# An antibody Fv against a DUF421 domain-containing protein

Our target was a DUF421 domain-containing protein from Paenibacillaceae.

Target sequence: MSETIVKLSQNNALMVEQLRQKGLSDEQIVNDAIARTLPVDDSMFEFDYNELSNFVEQELSTLQSALRDGYQIKYNTIRGIRCWILIVFEQDPVLVFDAGKEAVYATLNKTQQQQLQQVLSHGWQLSVLNEETGEIVIKPIG

Starting Fv, with VH and VL each numbered sequentially: VH: QVQLQQSGAELMKPGASVKISCKATGYTYPTNAMEWVKQRPGHGLEWIGEISFSFKLPNYNEKFKGKATFTADTSSNTAYMQLSSLTSEDSAVYYCARPLIRHPYDYYYWGQGTSVTVSS VL: DIKMTQSPSSMYASLGERVTITCKASQDIDNFLSWFQQKPGKSPKTLIYRASTLEDGVPSRFSGSGSGQDYSLTISSLEYEDMGIYYCLQDNRSPFTFGSGTKLEIK

Predicted starting complex, target first:
């Protein structure tokens, strides 16, 4: 299972999830990426979906596998983790940018924690602060 | 659309405390943070820190730990900054600012400022 | 802490002149750089974020450029309404830090 999970860049993962939130099916995402007919992003994120179309020109099977079987993000950043949580769970987490103390705080139920854990890049660790409330923290490993 | 309304000017004595409010209205995108910034007359801008509305977790610039204390009232969408043990060095205009997400970056919208004057 | 070195600290310029203000970060800030304008007696207002992206309603004579550690704000043709103080901000790492400001005055 994990050995077959493909990796997406953070930006491609965010674009895929924003398109899902906009209501596109996974088939529509693939077909419209190939055709370069993805909609103009009218969200606060202002993604340029031509980047996803460029990716598909070289990595179609990777995108198809990611949509079908899930993905892991190759390299997360604090703001990228925030953005993923905001897009997928509609929650704006709390960020700590201090060097050596970097962290993302959120309140996620167990299902949401599992979803985030699946995509979170290897350099980041999710820890549960309070199992009853679902308060969690995500920090760099090291 | 986003508006940040700060409380009015304060004239304070040395050693006192002051509490500044910043109320956000017109917010259409979820953000959790409020930033606080200090500007002494004729000087530059200095980041004091931030607080989240959801977790009410402050993050302070080390220079202001012990000087500034952040709180927030989620129901009124209002953030507060208290400055303690006031000295003449605390005389400044204090701004709140709110980040709006422009992935992967942030855009800041600013309050009108609150002047604090500390006199003997 | 990331130091933002902004220059010049002040300048006089004529109407229609091209003006350039620079900020240098002590380390790579990956385009986490904003430019603000503060007119006399007013709060700061965002002109540019992401180093080069113009905020809605900002005149097209303003532009931002740069990457890594070196960033610039340019006004292609100076107008009277551009008088004020300009600041850069890095928000790549806490503490977030501003440049020291550039006071722009018009002859």
């Amino acid at each position: 299972m994990s050995e077959t999970i493909v990796k997406l860049s953070q930006n491609n993962a965010l674009m895929v999830e924003q398109l899902r939130q906009k209501g596109l099916s996974d088939e529509q995402i693939v077909n419209d990426a190939i055709a370069r007919t993805l909609p103009v992003d009218d969200s606060m994120f202002e993604f340029d979906y031509n980047e996803l179309s460029n990716f598909v020109e070289q990595e179609l099977s990777t995108l198809q596998s990611a949509l079908r079987d899930g993905y892991q993000i190759k390299y997360n950043t604090i703001r990228g983790i925030r953005c993923w949580i905001l897009i997928v769970f509609e929650q704006d987490p709390v960020l700590v940018f201090d060097a050596g103390k970097e962290a993302v705080y959120a309140t996620l139920n167990k299902t949401q924690q599992q979803q985030l854990q699946q995509v979170l890049s290897h350099g980041w660790q999710l820890s549960v602060l309070n199992e009853e409330t679902g308060e969690i923290v995500i920090k760099p490993i090291g | 659309q986003v508006q940040l309304q700060q409380s009015g000017a304060e004239l304070m004595k040395p050693g006192a405390s002051v509490k500044i409010s910043c109320k956000a209205t017109g917010y259409t995108y979820p953000t959790n943070a409020m930033e606080w910034v200090k500007q002494r007359p004729g000087h530059g801008l200095e980041w004091i820190g931030e607080i989240s509305f959801s977790f009410k977790l402050p993050n302070y610039n080390e220079k202001f730990k012990g000087k500034a204390t952040f709180t927030a009232d989620t129901s009124s969408n209002t953030a507060y900054m208290q400055l303690s043990s006031l000295t003449s060095e605390d005389s400044a205009v204090y701004y709140c600012a709110r980040p709006l997400i422009r992935h992967p970056y942030d855009y800041y919208y600013w309050g009108q400022g609150t002047s604090v004057t500390v006199s003997s | 802490d990331i130091k933002m070195t902004q220059s010049p600290s002040s300048m006089y310029a004529s109407l229609g002149e091209r003006v350039t203000i620079t900020c240098k970060a002590s380390q790579d800030i990956d385009n986490f750089l904003s430019w603000f304008q503060q007119k006399p007696g007013k709060s700061p207002k965002t002109l540019i974020y992401r180093a080069s992206t113009l905020e809605d309603g900002v005149p097209s004579r303003f532009s931002g450029s740069g990457s890594g550690q070196d960033y610039s704000l340019t006004i292609s043709s100076l107008e009277y309404e551009d008088m004020g103080i300009y600041y850069c901000l890095q928000d790549n790492r806490s503490p977030f830090t501003f440049g020291s400001g550039t006071k722009l005055e018009i002859k």

Every structure and binding outcome here was computed, not measured.

## CDR-H1, CDR-H2 and CDR-L3

We begin with VH N32A/VL S94F, and the predicted call: worse. VH Asn32 had hydrogen-bonded with target Asp92, and VL Ser94 with target Asp98. Neither new side chain could form such bonds, a plausible cost, but the variant had no reliable pose to inspect.

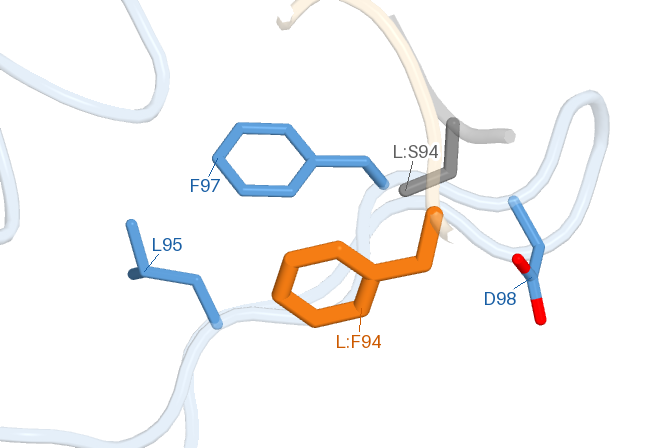
VL S94F near target Leu95, Phe97 and Asp98, with the old side chain gray, the new one orange and the target blue. These views use one predicted model apiece and draw its polar contacts as dashes; the text goes by what most predictions agree on, which may be fewer bonds.

In round two, the computed verdict on VH T31S/S52D was reduced binding. VH Thr31 had grazed target Asp92, while VH Ser52 sat against target Val94. A charge beside that valine may have been unwelcome, though with two changes and an uncertain pose, we could not tell.

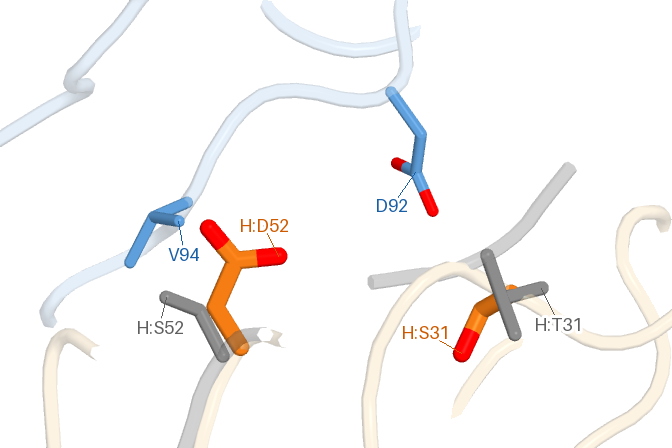
VH T31S/S52D laid onto the earlier pose, near target Asp92 and Val94.

The sequence containing VL S94T alone was predicted to bind about as tightly as the baseline. Threonine kept a hydroxyl, the hydrogen bond to target Asp98 and the packing on target Phe97.

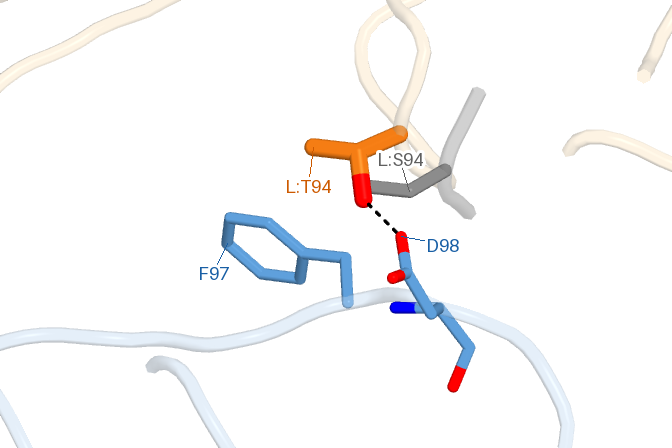
VL S94T beside target Phe97 and Asp98.

With VH N32Y/VL R93V in place, the binder underperformed the baseline in the prediction. The changes removed the asparagine that gripped target Asp92 and the arginine that paired with target Glu102. No dependable pose emerged, and either loss could have mattered.

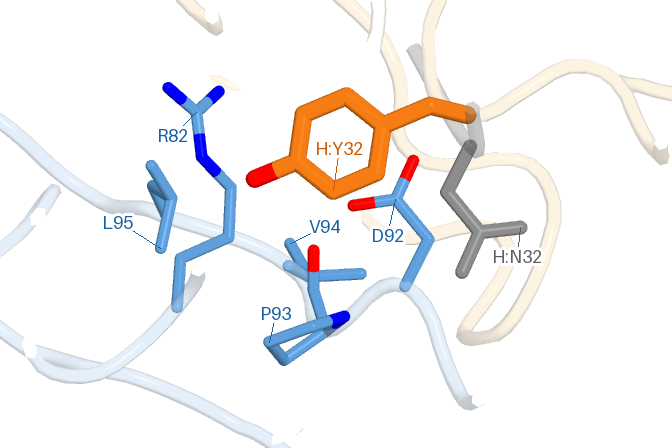
VH N32Y laid onto the earlier pose, near target Arg82, Asp92 and Val94.

Round five brought VH L57M, and the predicted call: better. In CDR-H2, leucine had made no steady contact, whereas methionine packed on Tyr105 in a target strand. Its longer, flexible side chain probably supplied the reach. This became the baseline.

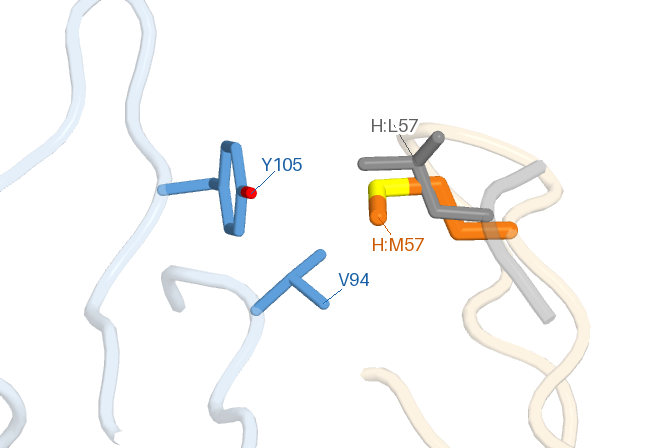
VH L57M near target Val94 and Tyr105.

The modelled verdict on VL N92D/S94T was essentially unchanged binding. Threonine again preserved the bond to target Asp98, and the new aspartate only brushed target Arg79 and Phe97. The baseline stayed.

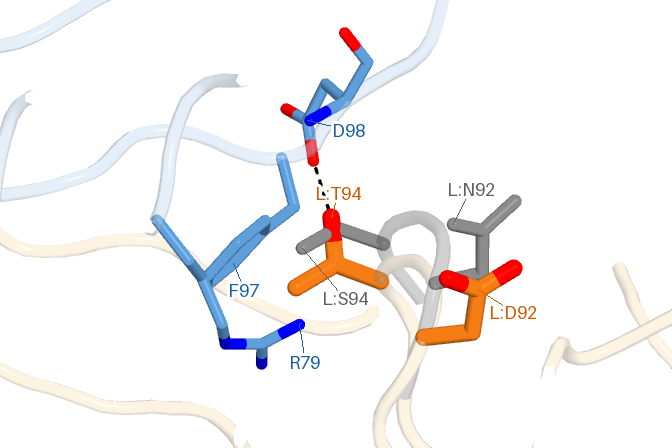
VL N92D/S94T near target Arg79, Phe97 and Asp98.

The sequence containing VH T31D was predicted to bind far more loosely. Threonine had only skimmed target Asp92, but aspartate would bring a second negative charge close to it. Repulsion was a reasonable guess, though no trustworthy pose confirmed it.

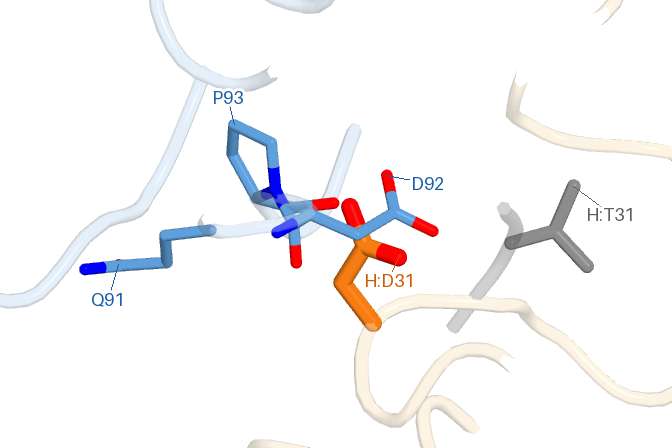
VH T31D laid onto the earlier pose, near target Gln91, Asp92 and Pro93.

## The target's helices and strands

With VH P104L/VL N92D in place, the binder was computed to outperform the baseline. In CDR-H3, proline had hardly reached target Arg79; leucine packed on Leu14 and Cys83 in the target's helices. Neighboring VH His103 traded target Leu14 for Glu46.

VL Asp92 still made only glancing contacts, as in neutral round six, so the leucine's hydrophobic packing was the likelier source of the gain. Both changes were carried forward.

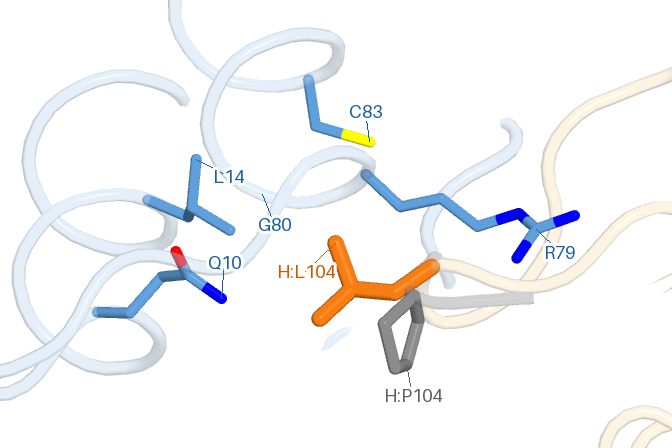
VH P104L near target Leu14, Arg79 and Cys83.

Round nine was VH F55V, and the predicted call: worse. The CDR-H2 phenylalanine had spanned Val94, Tyr105, Ala106 and Glu135 on the target's strands. Valine reached only Val94, apparently too small to cover that surface. Elsewhere, VH Ile101 lost its packing on target Met44, and VL Arg93 on target Glu102.

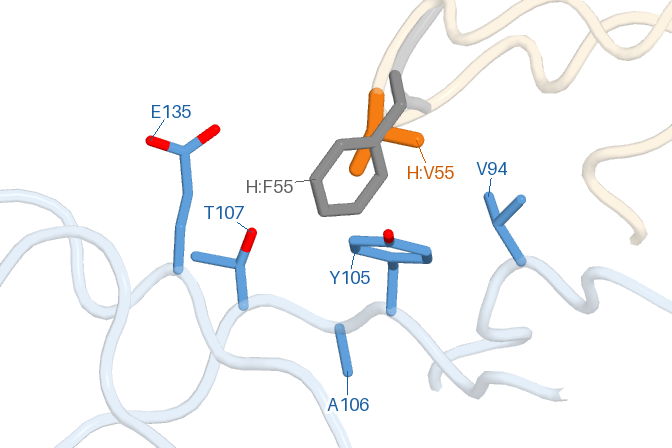
VH F55V near target Val94, Tyr105, Ala106 and Glu135.

The computed verdict on VH L104G/VL D92N was sharply reduced binding, with no convincing pose. Notice that the round-five design had also carried VL Asn92, and differed from this variant only in having proline at VH 104. That pointed to the glycine, which offered no side chain to target Leu14 and Cys83 and may have loosened the loop.

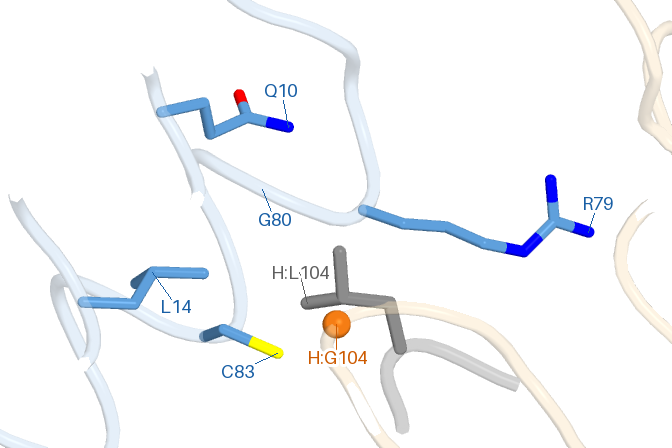
VH L104G near target Leu14, Arg79 and Cys83.

The sequence containing VH E50L/F55L was expected to bind more loosely. VH position 50 merely grazed target Phe97, before and after. VH Leu55 held target Val94 and Tyr105 but gave up Ala106 and Glu135. VH Ile101 again left target Met44, while VL Arg93 picked up target Ala99. The result fitted a preference for the broad ring, although this pair did not isolate it.

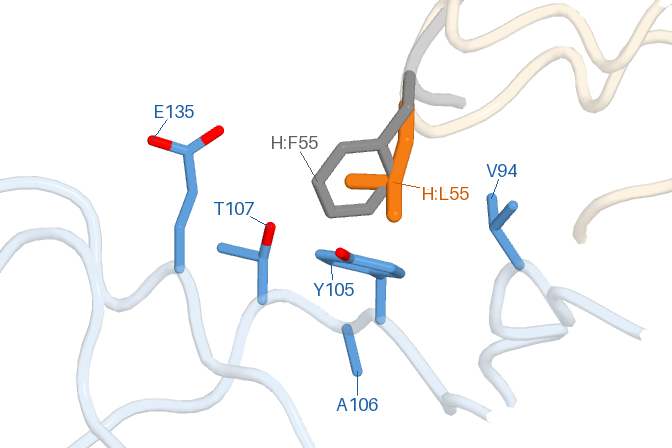
VH F55L near target Val94, Tyr105, Ala106 and Glu135.

## CDR-H3 and the loops around it

With VH I101D in place, the binder fell short of the baseline in the prediction. Isoleucine had packed on target Met44, Phe45 and Arg82. Aspartate kept Phe45 and formed a salt bridge with Arg82, but lost Met44. The bridge probably could not repay the cost of stripping water from a charge in these greasy surroundings.

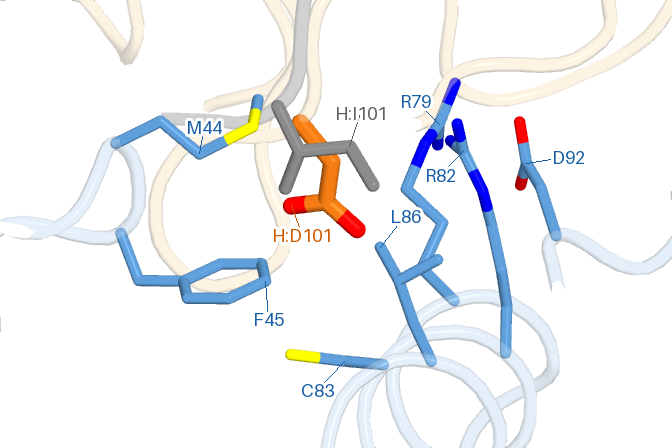
VH I101D among target Met44, Phe45, Arg82 and Leu86.

Round thirteen paired VH R102H/VL S94Y, and the predicted call: worse. Where arginine had brushed target Met44, histidine packed on it and hydrogen-bonded to target Glu46. Tyrosine added packing on target Val96 and a bond to the backbone of target Leu95. Contacts increased, so they did not explain the decline.

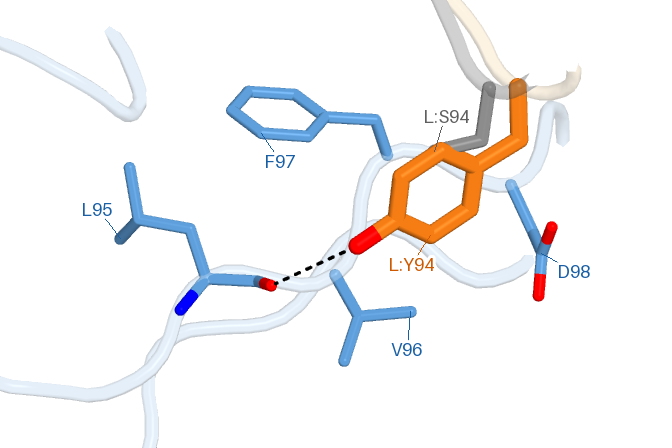
VL S94Y beside target Leu95, Val96, Phe97 and Asp98.

The modelled verdict on VH H103G/VL S94T was improved binding. Histidine had packed against and hydrogen-bonded to target Glu46; glycine instead made a backbone-to-backbone bond with target Met44. Framework residue VL Tyr49 now bonded to Glu46, and VH Leu104 slipped off target Leu14. VL Thr94 restored a bond to target Asp98 that serine had by then lost.

Since the threonine had appeared in two neutral rounds, my inference is that glycine helped by letting the backbones approach, but it was never tested alone. Both changes entered the baseline.

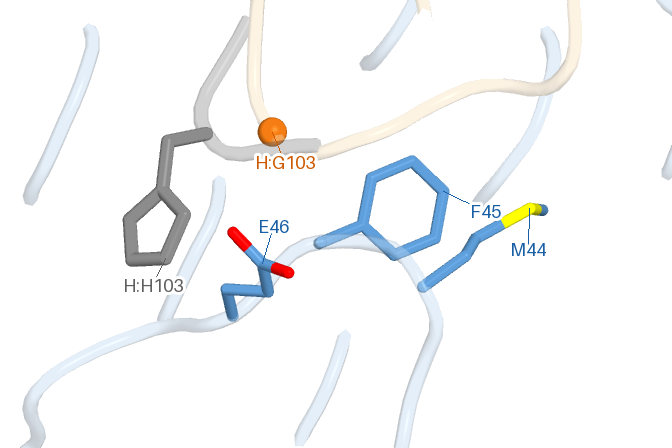
VH H103G beside target Met44, Phe45 and Glu46.

The sequence containing VH T31D/N32R was predicted to bind more loosely. VH Asp31 only grazed target Asp92. VH Arg32 formed a salt bridge with that aspartate, but lost the asparagine's backbone-mediated hydrogen bonds and came close to the like-charged target Arg82. With VH T31D already unfavorable alone, the arginine's share was unclear.

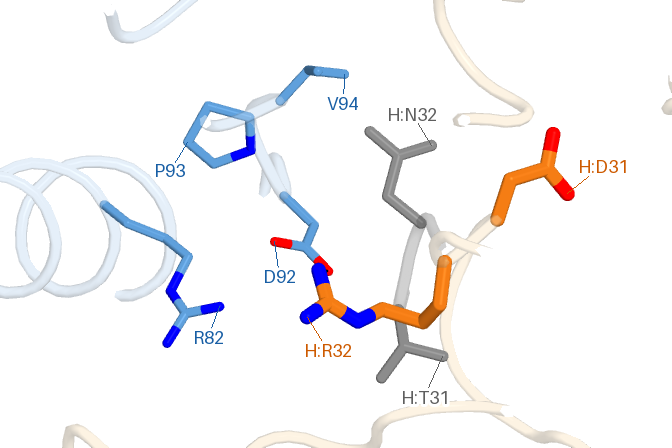
VH T31D/N32R near target Arg82, Asp92 and Val94.

With VH D106S in place, the binder roughly matched the baseline in the calculation. The salt bridge to target Arg82 vanished, and serine found no lasting partner. That bridge seemed to add little, perhaps because water competed well for both charges. The baseline kept its aspartate.

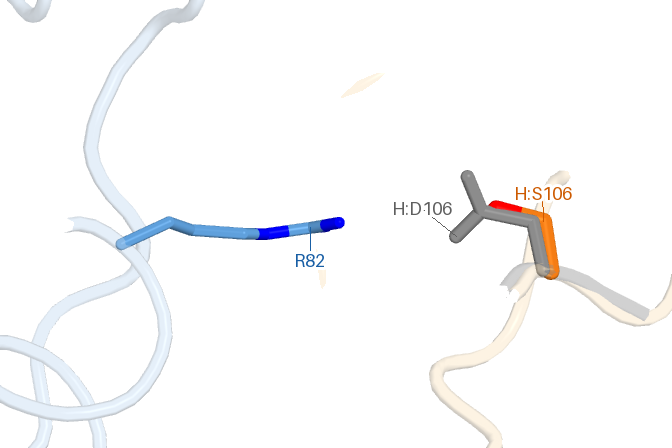
VH D106S near target Arg82.

Round seventeen was VL R93Y/F96L, and the predicted call: better. In CDR-L3, arginine had paired with target Glu102 and bonded to the backbone of target Phe97. Tyrosine gave up both and packed on target Ala99. VL Leu96 packed on target Phe97 as phenylalanine had, and VL Thr94 gained a backbone-to-backbone bond with that same residue. The loop may have seated more snugly, though neither change could take the credit alone. Both were kept.

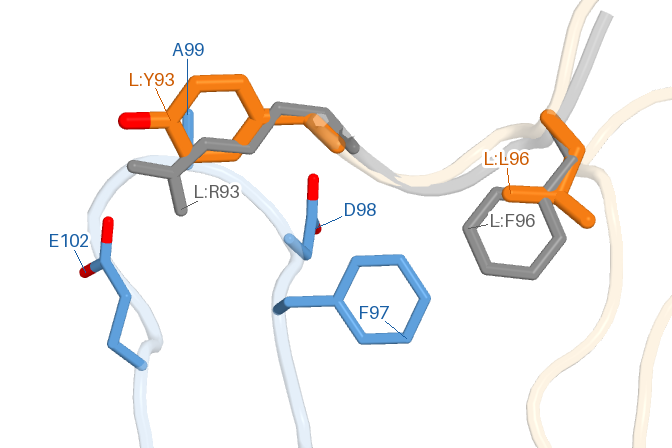
VL R93Y/F96L near target Phe97, Asp98, Ala99 and Glu102.

## What this target wants

That design was the best overall, carrying VH L57M/H103G/P104L and VL N92D/R93Y/S94T/F96L. Its modelled interface was confident, and it was predicted to bind far better than the start.

Final sequence: VH: QVQLQQSGAELMKPGASVKISCKATGYTYPTNAMEWVKQRPGHGLEWIGEISFSFKMPNYNEKFKGKATFTADTSSNTAYMQLSSLTSEDSAVYYCARPLIRGLYDYYYWGQGTSVTVSS VL: DIKMTQSPSSMYASLGERVTITCKASQDIDNFLSWFQQKPGKSPKTLIYRASTLEDGVPSRFSGSGSGQDYSLTISSLEYEDMGIYYCLQDDYTPLTFGSGTKLEIK

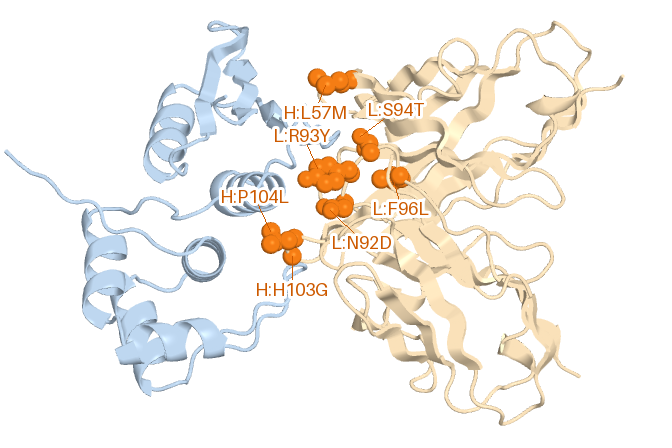
The final complex, with the target pale blue, the binder pale orange and side chains that differ from the start as orange spheres.

So what did the predictions favor? First, hydrophobic coverage. The target's strands around Val94 and Tyr105 suited a broad ring at VH 55 and methionine's reach at VH 57. Target Met44, Phe45 and Leu86 suited isoleucine at VH 101, and target Cys83 suited leucine at VH 104.

Second, they favored close hydrogen bonding, often through backbone: VH Asn32 with target Asp92, VH Gly103 with target Met44, and a small hydroxyl-bearing residue at VL 94 along target Phe97 and Asp98, flanked by VL Tyr93 and Leu96. Target Arg79 was held by VL Phe32, Asp91 and Asp92, though of these only position 92 was varied.

The predictions disfavored aspartate at VH 31 or 101, a smaller side chain at VH 55, and glycine at VH 104. Replacements for VH Asn32 and aromatics at VL 94 also fared worse, but always alongside another change. Salt bridges were a poor guide to predicted binding: designs gained them and declined, or lost them and held steady or improved.